The target is a DUF3888 domain-containing protein from Paenibacillus lycopersici, or possibly one domain of it, and the binder is a 115-residue nanobody.

Target sequence: MLLLLLLPHMEHELAKGYADVLKSPPMLYPYYVDVVNTERLNGFRGFSLRIVLDAVPTVGPHIAVGEDKFTFDISPIADVKLVRYEHVKGPDPSSFPPNYKDLLK

Starting nanobody: QVQLQESGGGLVQPGGSLRLSCAASGSNFSRYILGWYRQPPGKQREWVATINRNGAIPYADSVKGRFAISRDNAKNTVYLQMNDLKPEDTAVYYCNANYYGSNSWGQGTQVTVSS

The site is mostly loops and strands, taking in the target's Tyr31 to Val35, Asp54, Val56, Pro61 to Glu67, Val88 to Asp92 and Ser95 to Tyr100. Numbering is sequential along each chain, not by an antibody scheme. All structures and outcomes here are computed, and none comes from an assay. Each mutant is made from the current lead, initially the starting nanobody, and compared with it.

## Mutant 1

Q: What does N98A do in the binder's CDR3?

A: It is predicted to bind better and becomes the current lead. Asn98 rests against the target's Ala64, which alanine only grazes. Elsewhere, binder Ile33 gains contact with target Tyr32, and binder Tyr37 gains a hydrogen bond to the backbone of target Pro61. The smaller side chain may let the surfaces settle together.

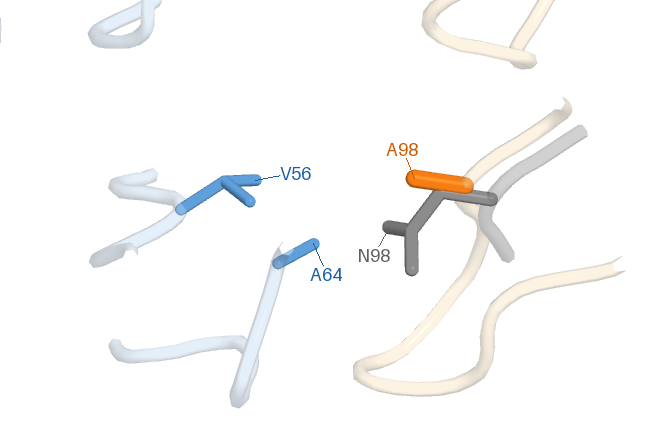
N98A, with the old side chain in gray, the new one in orange and the target's Val56 and Ala64 in blue. Here and below, any dashes link polar atoms that lie close in one sampled model; the description keeps to bonds found in a majority of the models.

## Mutant 2

Q: How does G101Y, also in CDR3, fare?

A: It ranks worse and is dropped. Gly101 lies lightly against target Ala64 to Glu67, Pro91, Asp92 and Ser95. Tyrosine presses on Val65, Gly66, Lys89, Gly90 and Asp92, but the binder's Arg53 loses its salt bridges to target Asp54 and Glu67. Fitting a ring here probably shifts the binder.

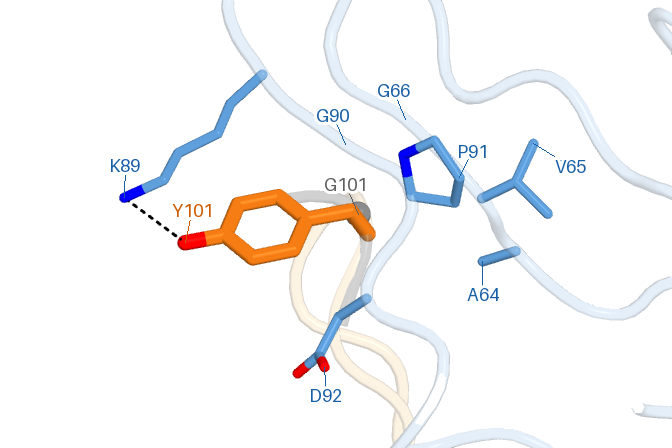
G101Y with target Ala64 to Gly66 and Lys89 to Asp92.

## Mutant 3

Q: What about G101S+S102T, at neighbouring CDR3 positions?

A: The pair underperforms in silico and is not kept. Ser101 contacts target Gly66 and Lys89, while Thr102 lacks the hydrogen bond that Ser102 makes to target Asp92. Both salt bridges from binder Arg53 disappear again. This mutant alone cannot separate the two replacements.

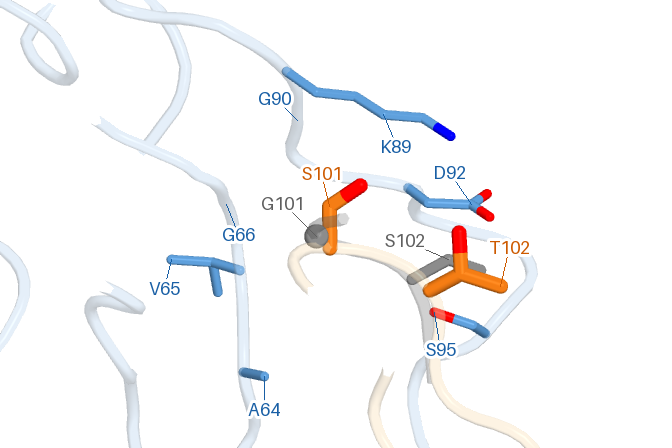
G101S+S102T with target Gly66, Lys89, Asp92 and Ser95.

## Mutant 4

Q: What happens with A56R in CDR2?

A: Predicted affinity is about the same, and the lead stands. Alanine and arginine both lie against target Tyr31, so the added length and charge find no new partner.

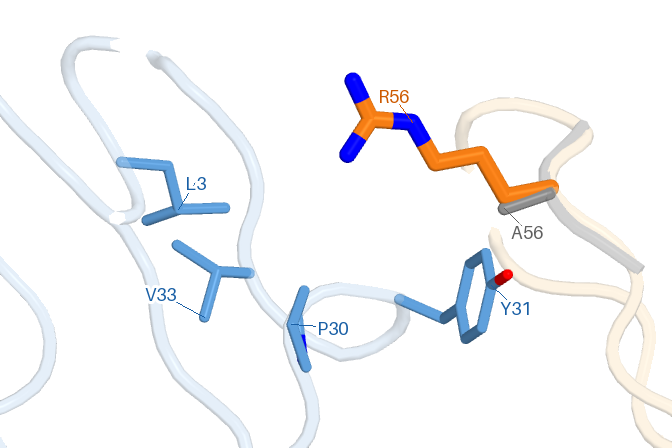
A56R with target Leu3, Pro30, Tyr31 and Val33.

## Mutant 5

Q: How does N52Y+Y100R, spanning CDR2 and CDR3, compare?

A: It is predicted to bind worse and is set aside. Binder Asn52 hydrogen-bonds to the backbone of target Tyr31, and tyrosine trades that bond for packing along Tyr31 to Asp34. Binder Tyr100 leans on target Val88 and Lys89, whereas arginine only brushes Glu67 and Lys89. The binder also loses Arg53's salt bridge to Glu67 and Asn54's hydrogen bond to Asp34. Either replacement could be responsible.

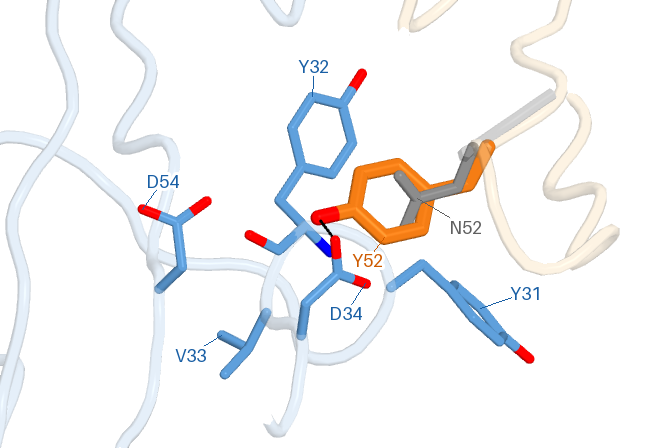
N52Y with target Tyr31 to Asp34 and Asp54.

## Mutant 6

Q: What is the effect of G101V?

A: It ranks far worse and is discarded. The complex cannot be modelled with confidence, so there are no new contacts to interpret. Branched valine plausibly cannot fit where glycine sits.

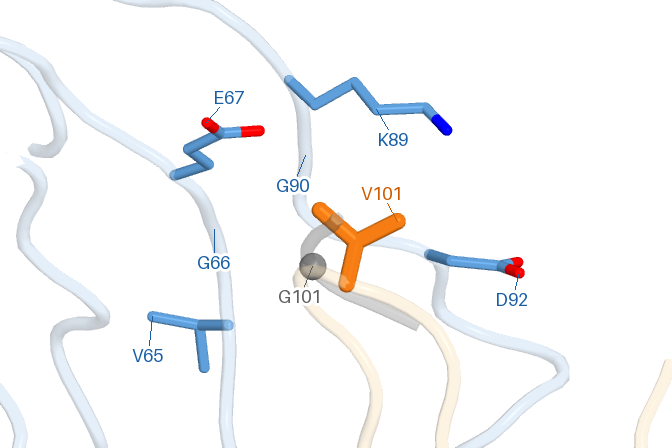
G101V with target Val65 to Glu67, Lys89, Gly90 and Asp92.

## Mutant 7

Q: And G101H?

A: Predicted affinity is much lower, so glycine stays. Histidine contacts target Gly66, Lys89 and Gly90, and binder Tyr100 gains a hydrogen bond to target Asp54. As with tyrosine, however, binder Arg53 loses both salt bridges, suggesting a similar displacement.

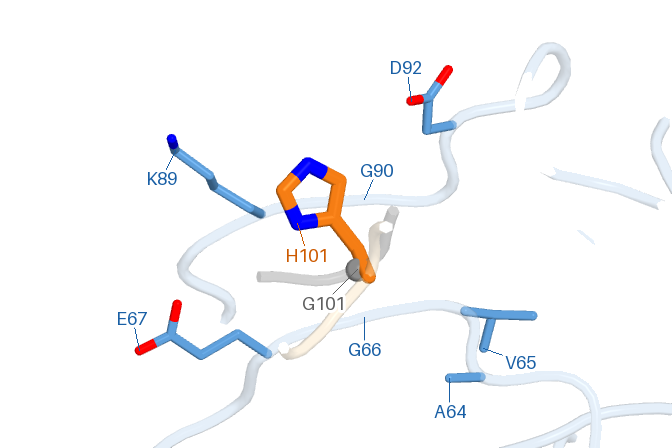
G101H with target Ala64 to Glu67, Lys89, Gly90 and Asp92.

## Mutant 8

Q: What does T50L do in CDR2?

A: It is predicted to be damaging and is not retained. Thr50 both touches target Tyr32 and hydrogen-bonds to it. Leucine keeps the contact but has no hydroxyl, so the missing bond is the likely cost.

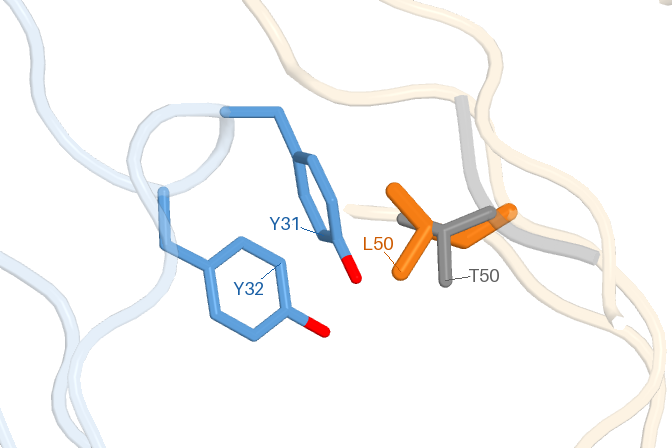
T50L with target Tyr31 and Tyr32.

## Mutant 9

Q: How does Y100R behave by itself?

A: It is predicted to be tolerated, leaving the lead unchanged. Tyrosine's packing on target Val88 and Lys89 gives way to glancing contacts, and binder Arg53 loses its bridge to Glu67. Neither loss seems costly here, which points to N52Y as the main problem in mutant 5.

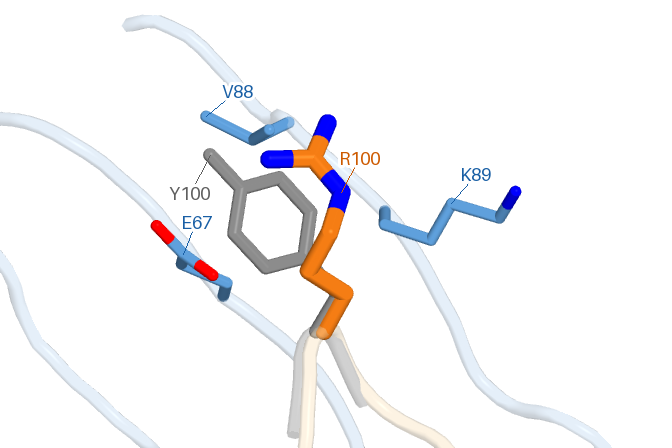
Y100R with target Glu67, Val88 and Lys89.

## Mutant 10

Q: What comes of I57T+Y99R, in CDR2 and CDR3?

A: The pair outperforms in silico and becomes the current lead. Neither old residue has a steady target contact, nor does Thr57. Arg99 just reaches target Glu67, and binder Ala56 loses its packing on target Tyr31. A positive charge near Glu67 may help, but the contacts explain little and neither replacement can take sole credit.

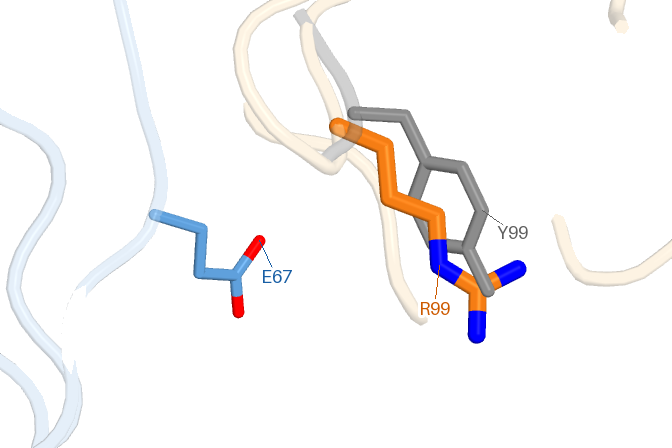
Y99R with target Glu67.

## Mutant 11

Q: What does S102T do alone?

A: It ranks about level and is not adopted. Like serine, threonine uses its hydroxyl to hydrogen-bond to target Asp92. Although the lead has since changed, this suggests that G101S drives the decline in mutant 3.

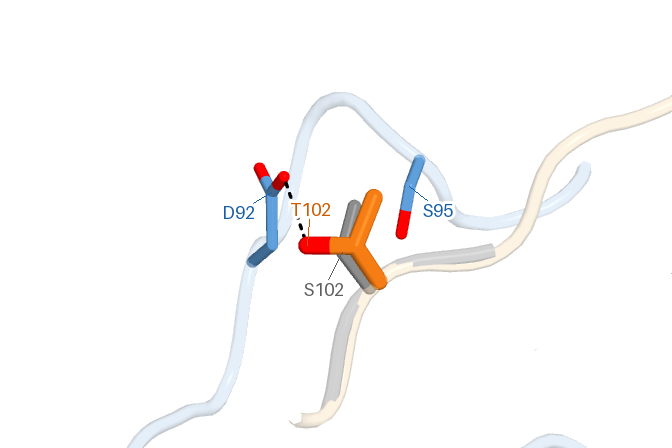
S102T with target Asp92 and Ser95.

## Mutant 12

Q: How does G101D fare?

A: It is predicted to bind far worse and is dropped. Aspartate pushes against target Val65 and Lys89 to Asp92, placing its negative charge beside that of Asp92, and both salt bridges from binder Arg53 break. Repulsion may contribute, but uncharged replacements also rank worse, so lack of room is the likelier shared cause.

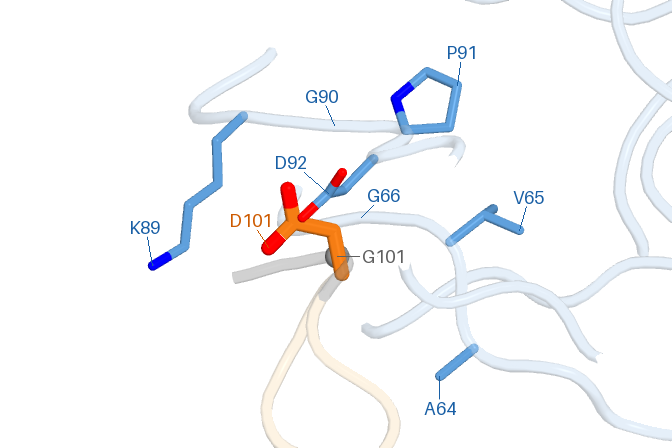
G101D with target Ala64 to Gly66 and Lys89 to Asp92.

## Mutant 13

Q: What follows from P58G in CDR2?

A: Predicted affinity is higher, making this the current lead. Pro58 sits against target Tyr31. Glycine hardly meets that residue, but binder Trp47 and Thr50 now pack on it. Binder Asn52 moves its hydrogen bond from the backbone of Tyr31 to that of target Val33. Removing the rigid proline may let this region fit more snugly.

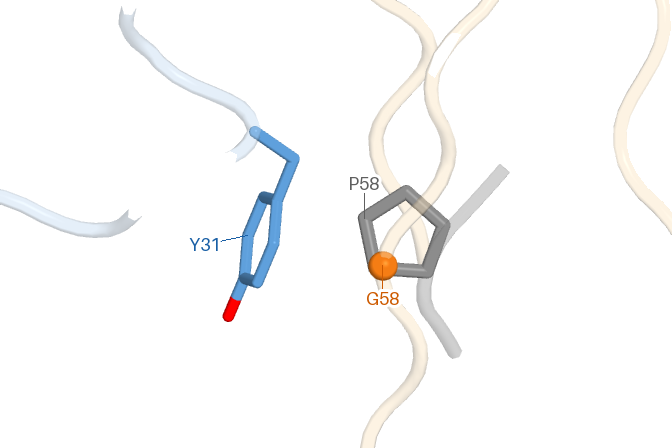
P58G with target Tyr31.

## Mutant 14

Q: How does the CDR3 pair Y100N+N103W compare?

A: It underperforms badly in silico and is discarded. Asn100 keeps a backbone hydrogen bond to target Glu67 but loses tyrosine's packing. Trp103 spreads over target Ala64, Val65, Ser95 and Phe96, yet gives up Asn103's hydrogen bond to the Ala64 backbone. CDR2 also loses contacts with target Asp34 and Glu67. Since position 100 accepts arginine, the bulky tryptophan is the stronger suspect, though it is not tested alone.

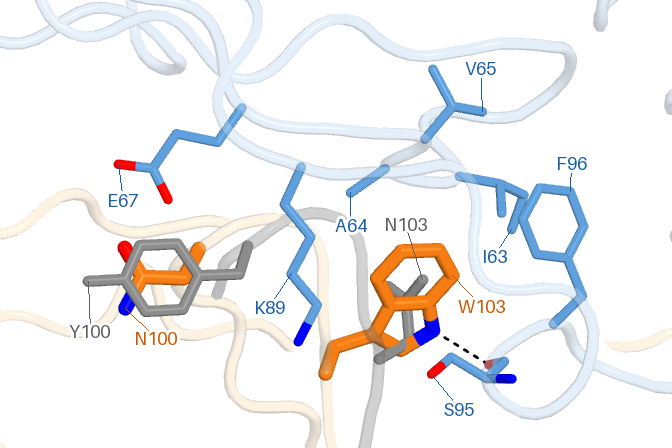
Y100N+N103W with target Ile63 to Val65, Glu67, Lys89, Ser95 and Phe96.

## Mutant 15

Q: What does A56R do on the current lead?

A: Again it ranks about the same and is left out. Alanine now only skims target Tyr31, while arginine lies against both Tyr31 and Met1. Binder Gly101 loses a backbone hydrogen bond to target Asp92. The extra reach brings no net gain.

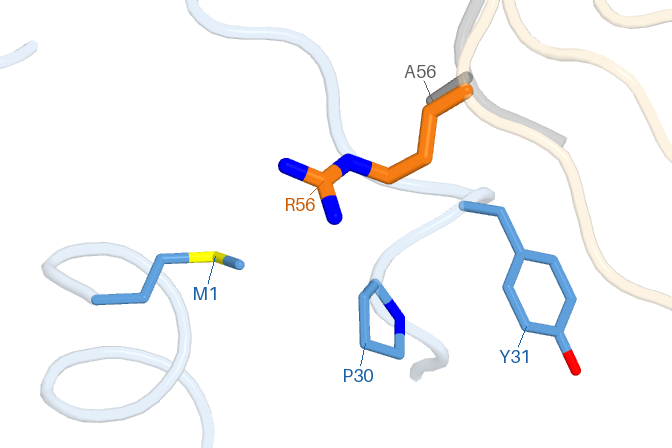
A56R with target Met1, Pro30 and Tyr31.

## Mutant 16

Q: What about T57I+Y100G?

A: The combination is predicted to be tolerated, and the lead stands. Either residue at 57 only grazes target Tyr31. Gly100 gives up tyrosine's packing on target Glu67, Val88 and Lys89 and its backbone bond to Glu67, while binder Arg53 loses its Glu67 bridge. Unless the replacements offset each other, neither side chain matters much, which hints that Y99R drives the gain in mutant 10.

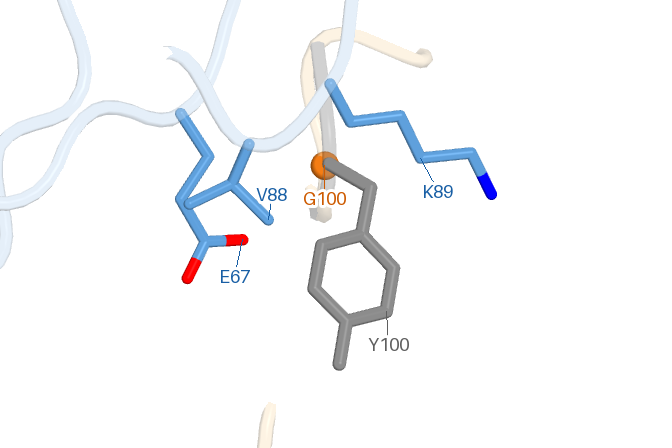
Y100G with target Glu67, Val88 and Lys89.

## Mutant 17

Q: What is the effect of Y100F?

A: Predicted affinity is essentially unchanged, so tyrosine stays. Phenylalanine keeps the same contacts with target Glu67, Val88 and Lys89, although binder Asn52 and Asn54 each lose a contact with Asp34. The hydroxyl appears dispensable.

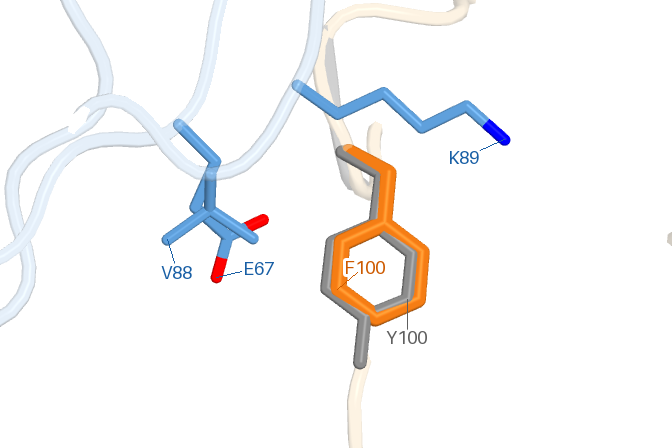
Y100F with target Glu67, Val88 and Lys89.

## Mutant 18

Q: How does R99P fare in CDR3?

A: It ranks far worse and is not kept. Arginine's light touch on target Glu67 vanishes, binder Arg53 loses its Glu67 bridge, and binder Asn52 moves its bond from target Val33 back to Tyr31. Tyrosine at 99 also lacks steady contact, so the size of the drop suggests that proline distorts the loop.

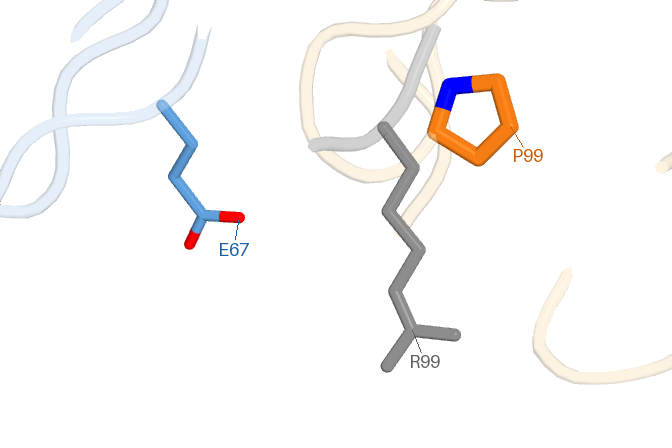
R99P with target Glu67.

## The resulting design

The best design overall is mutant 13, carrying I57T+P58G+N98A+Y99R. It is predicted to bind far better than the starting nanobody, with a confidently modelled interface.

Final nanobody: QVQLQESGGGLVQPGGSLRLSCAASGSNFSRYILGWYRQPPGKQREWVATINRNGATGYADSVKGRFAISRDNAKNTVYLQMNDLKPEDTAVYYCNAARYGSNSWGQGTQVTVSS

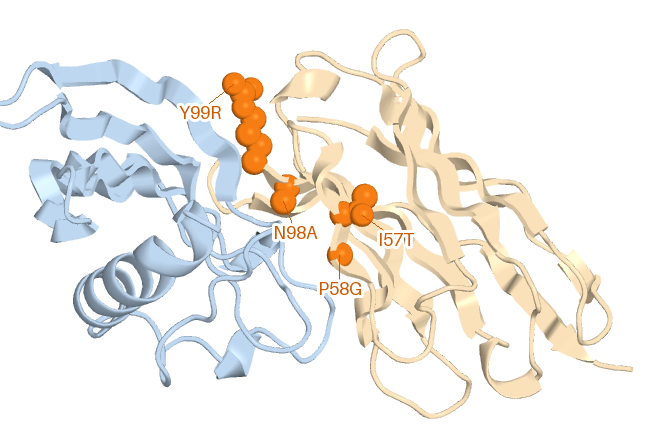
The final complex, with the target in pale blue, the binder in pale orange and side chains that differ from the start as orange spheres.

## What the target wants

In CDR2, the predictions favor small polar residues at 50 and 52, hydrogen-bonding to target Tyr32, Val33 and Asp34. Binder Arg53 pairs its positive charge with target Asp34, Asp54 and Glu67, though losing the Glu67 bridge alone can be tolerated.

In CDR3, they favor glycine at 101, serine or threonine at 102 to bond with target Asp92, and probably asparagine at 103 for the backbones of Ala64 and Ser95. The binder's Ile33 and framework residues Tyr37, Arg45, Trp47 and Trp105, all unvaried here, supply largely hydrophobic packing around target Tyr31, Tyr32, Val56, Pro61 to Ile63 and Pro97.

Smaller residues are favored at binder positions 58 and 98, and arginine probably helps at 99, while 56, 57 and 100 appear permissive. The predictions argue against any side chain at 101, proline at 99, leucine at 50 and, less certainly, large aromatics at 52 or 103.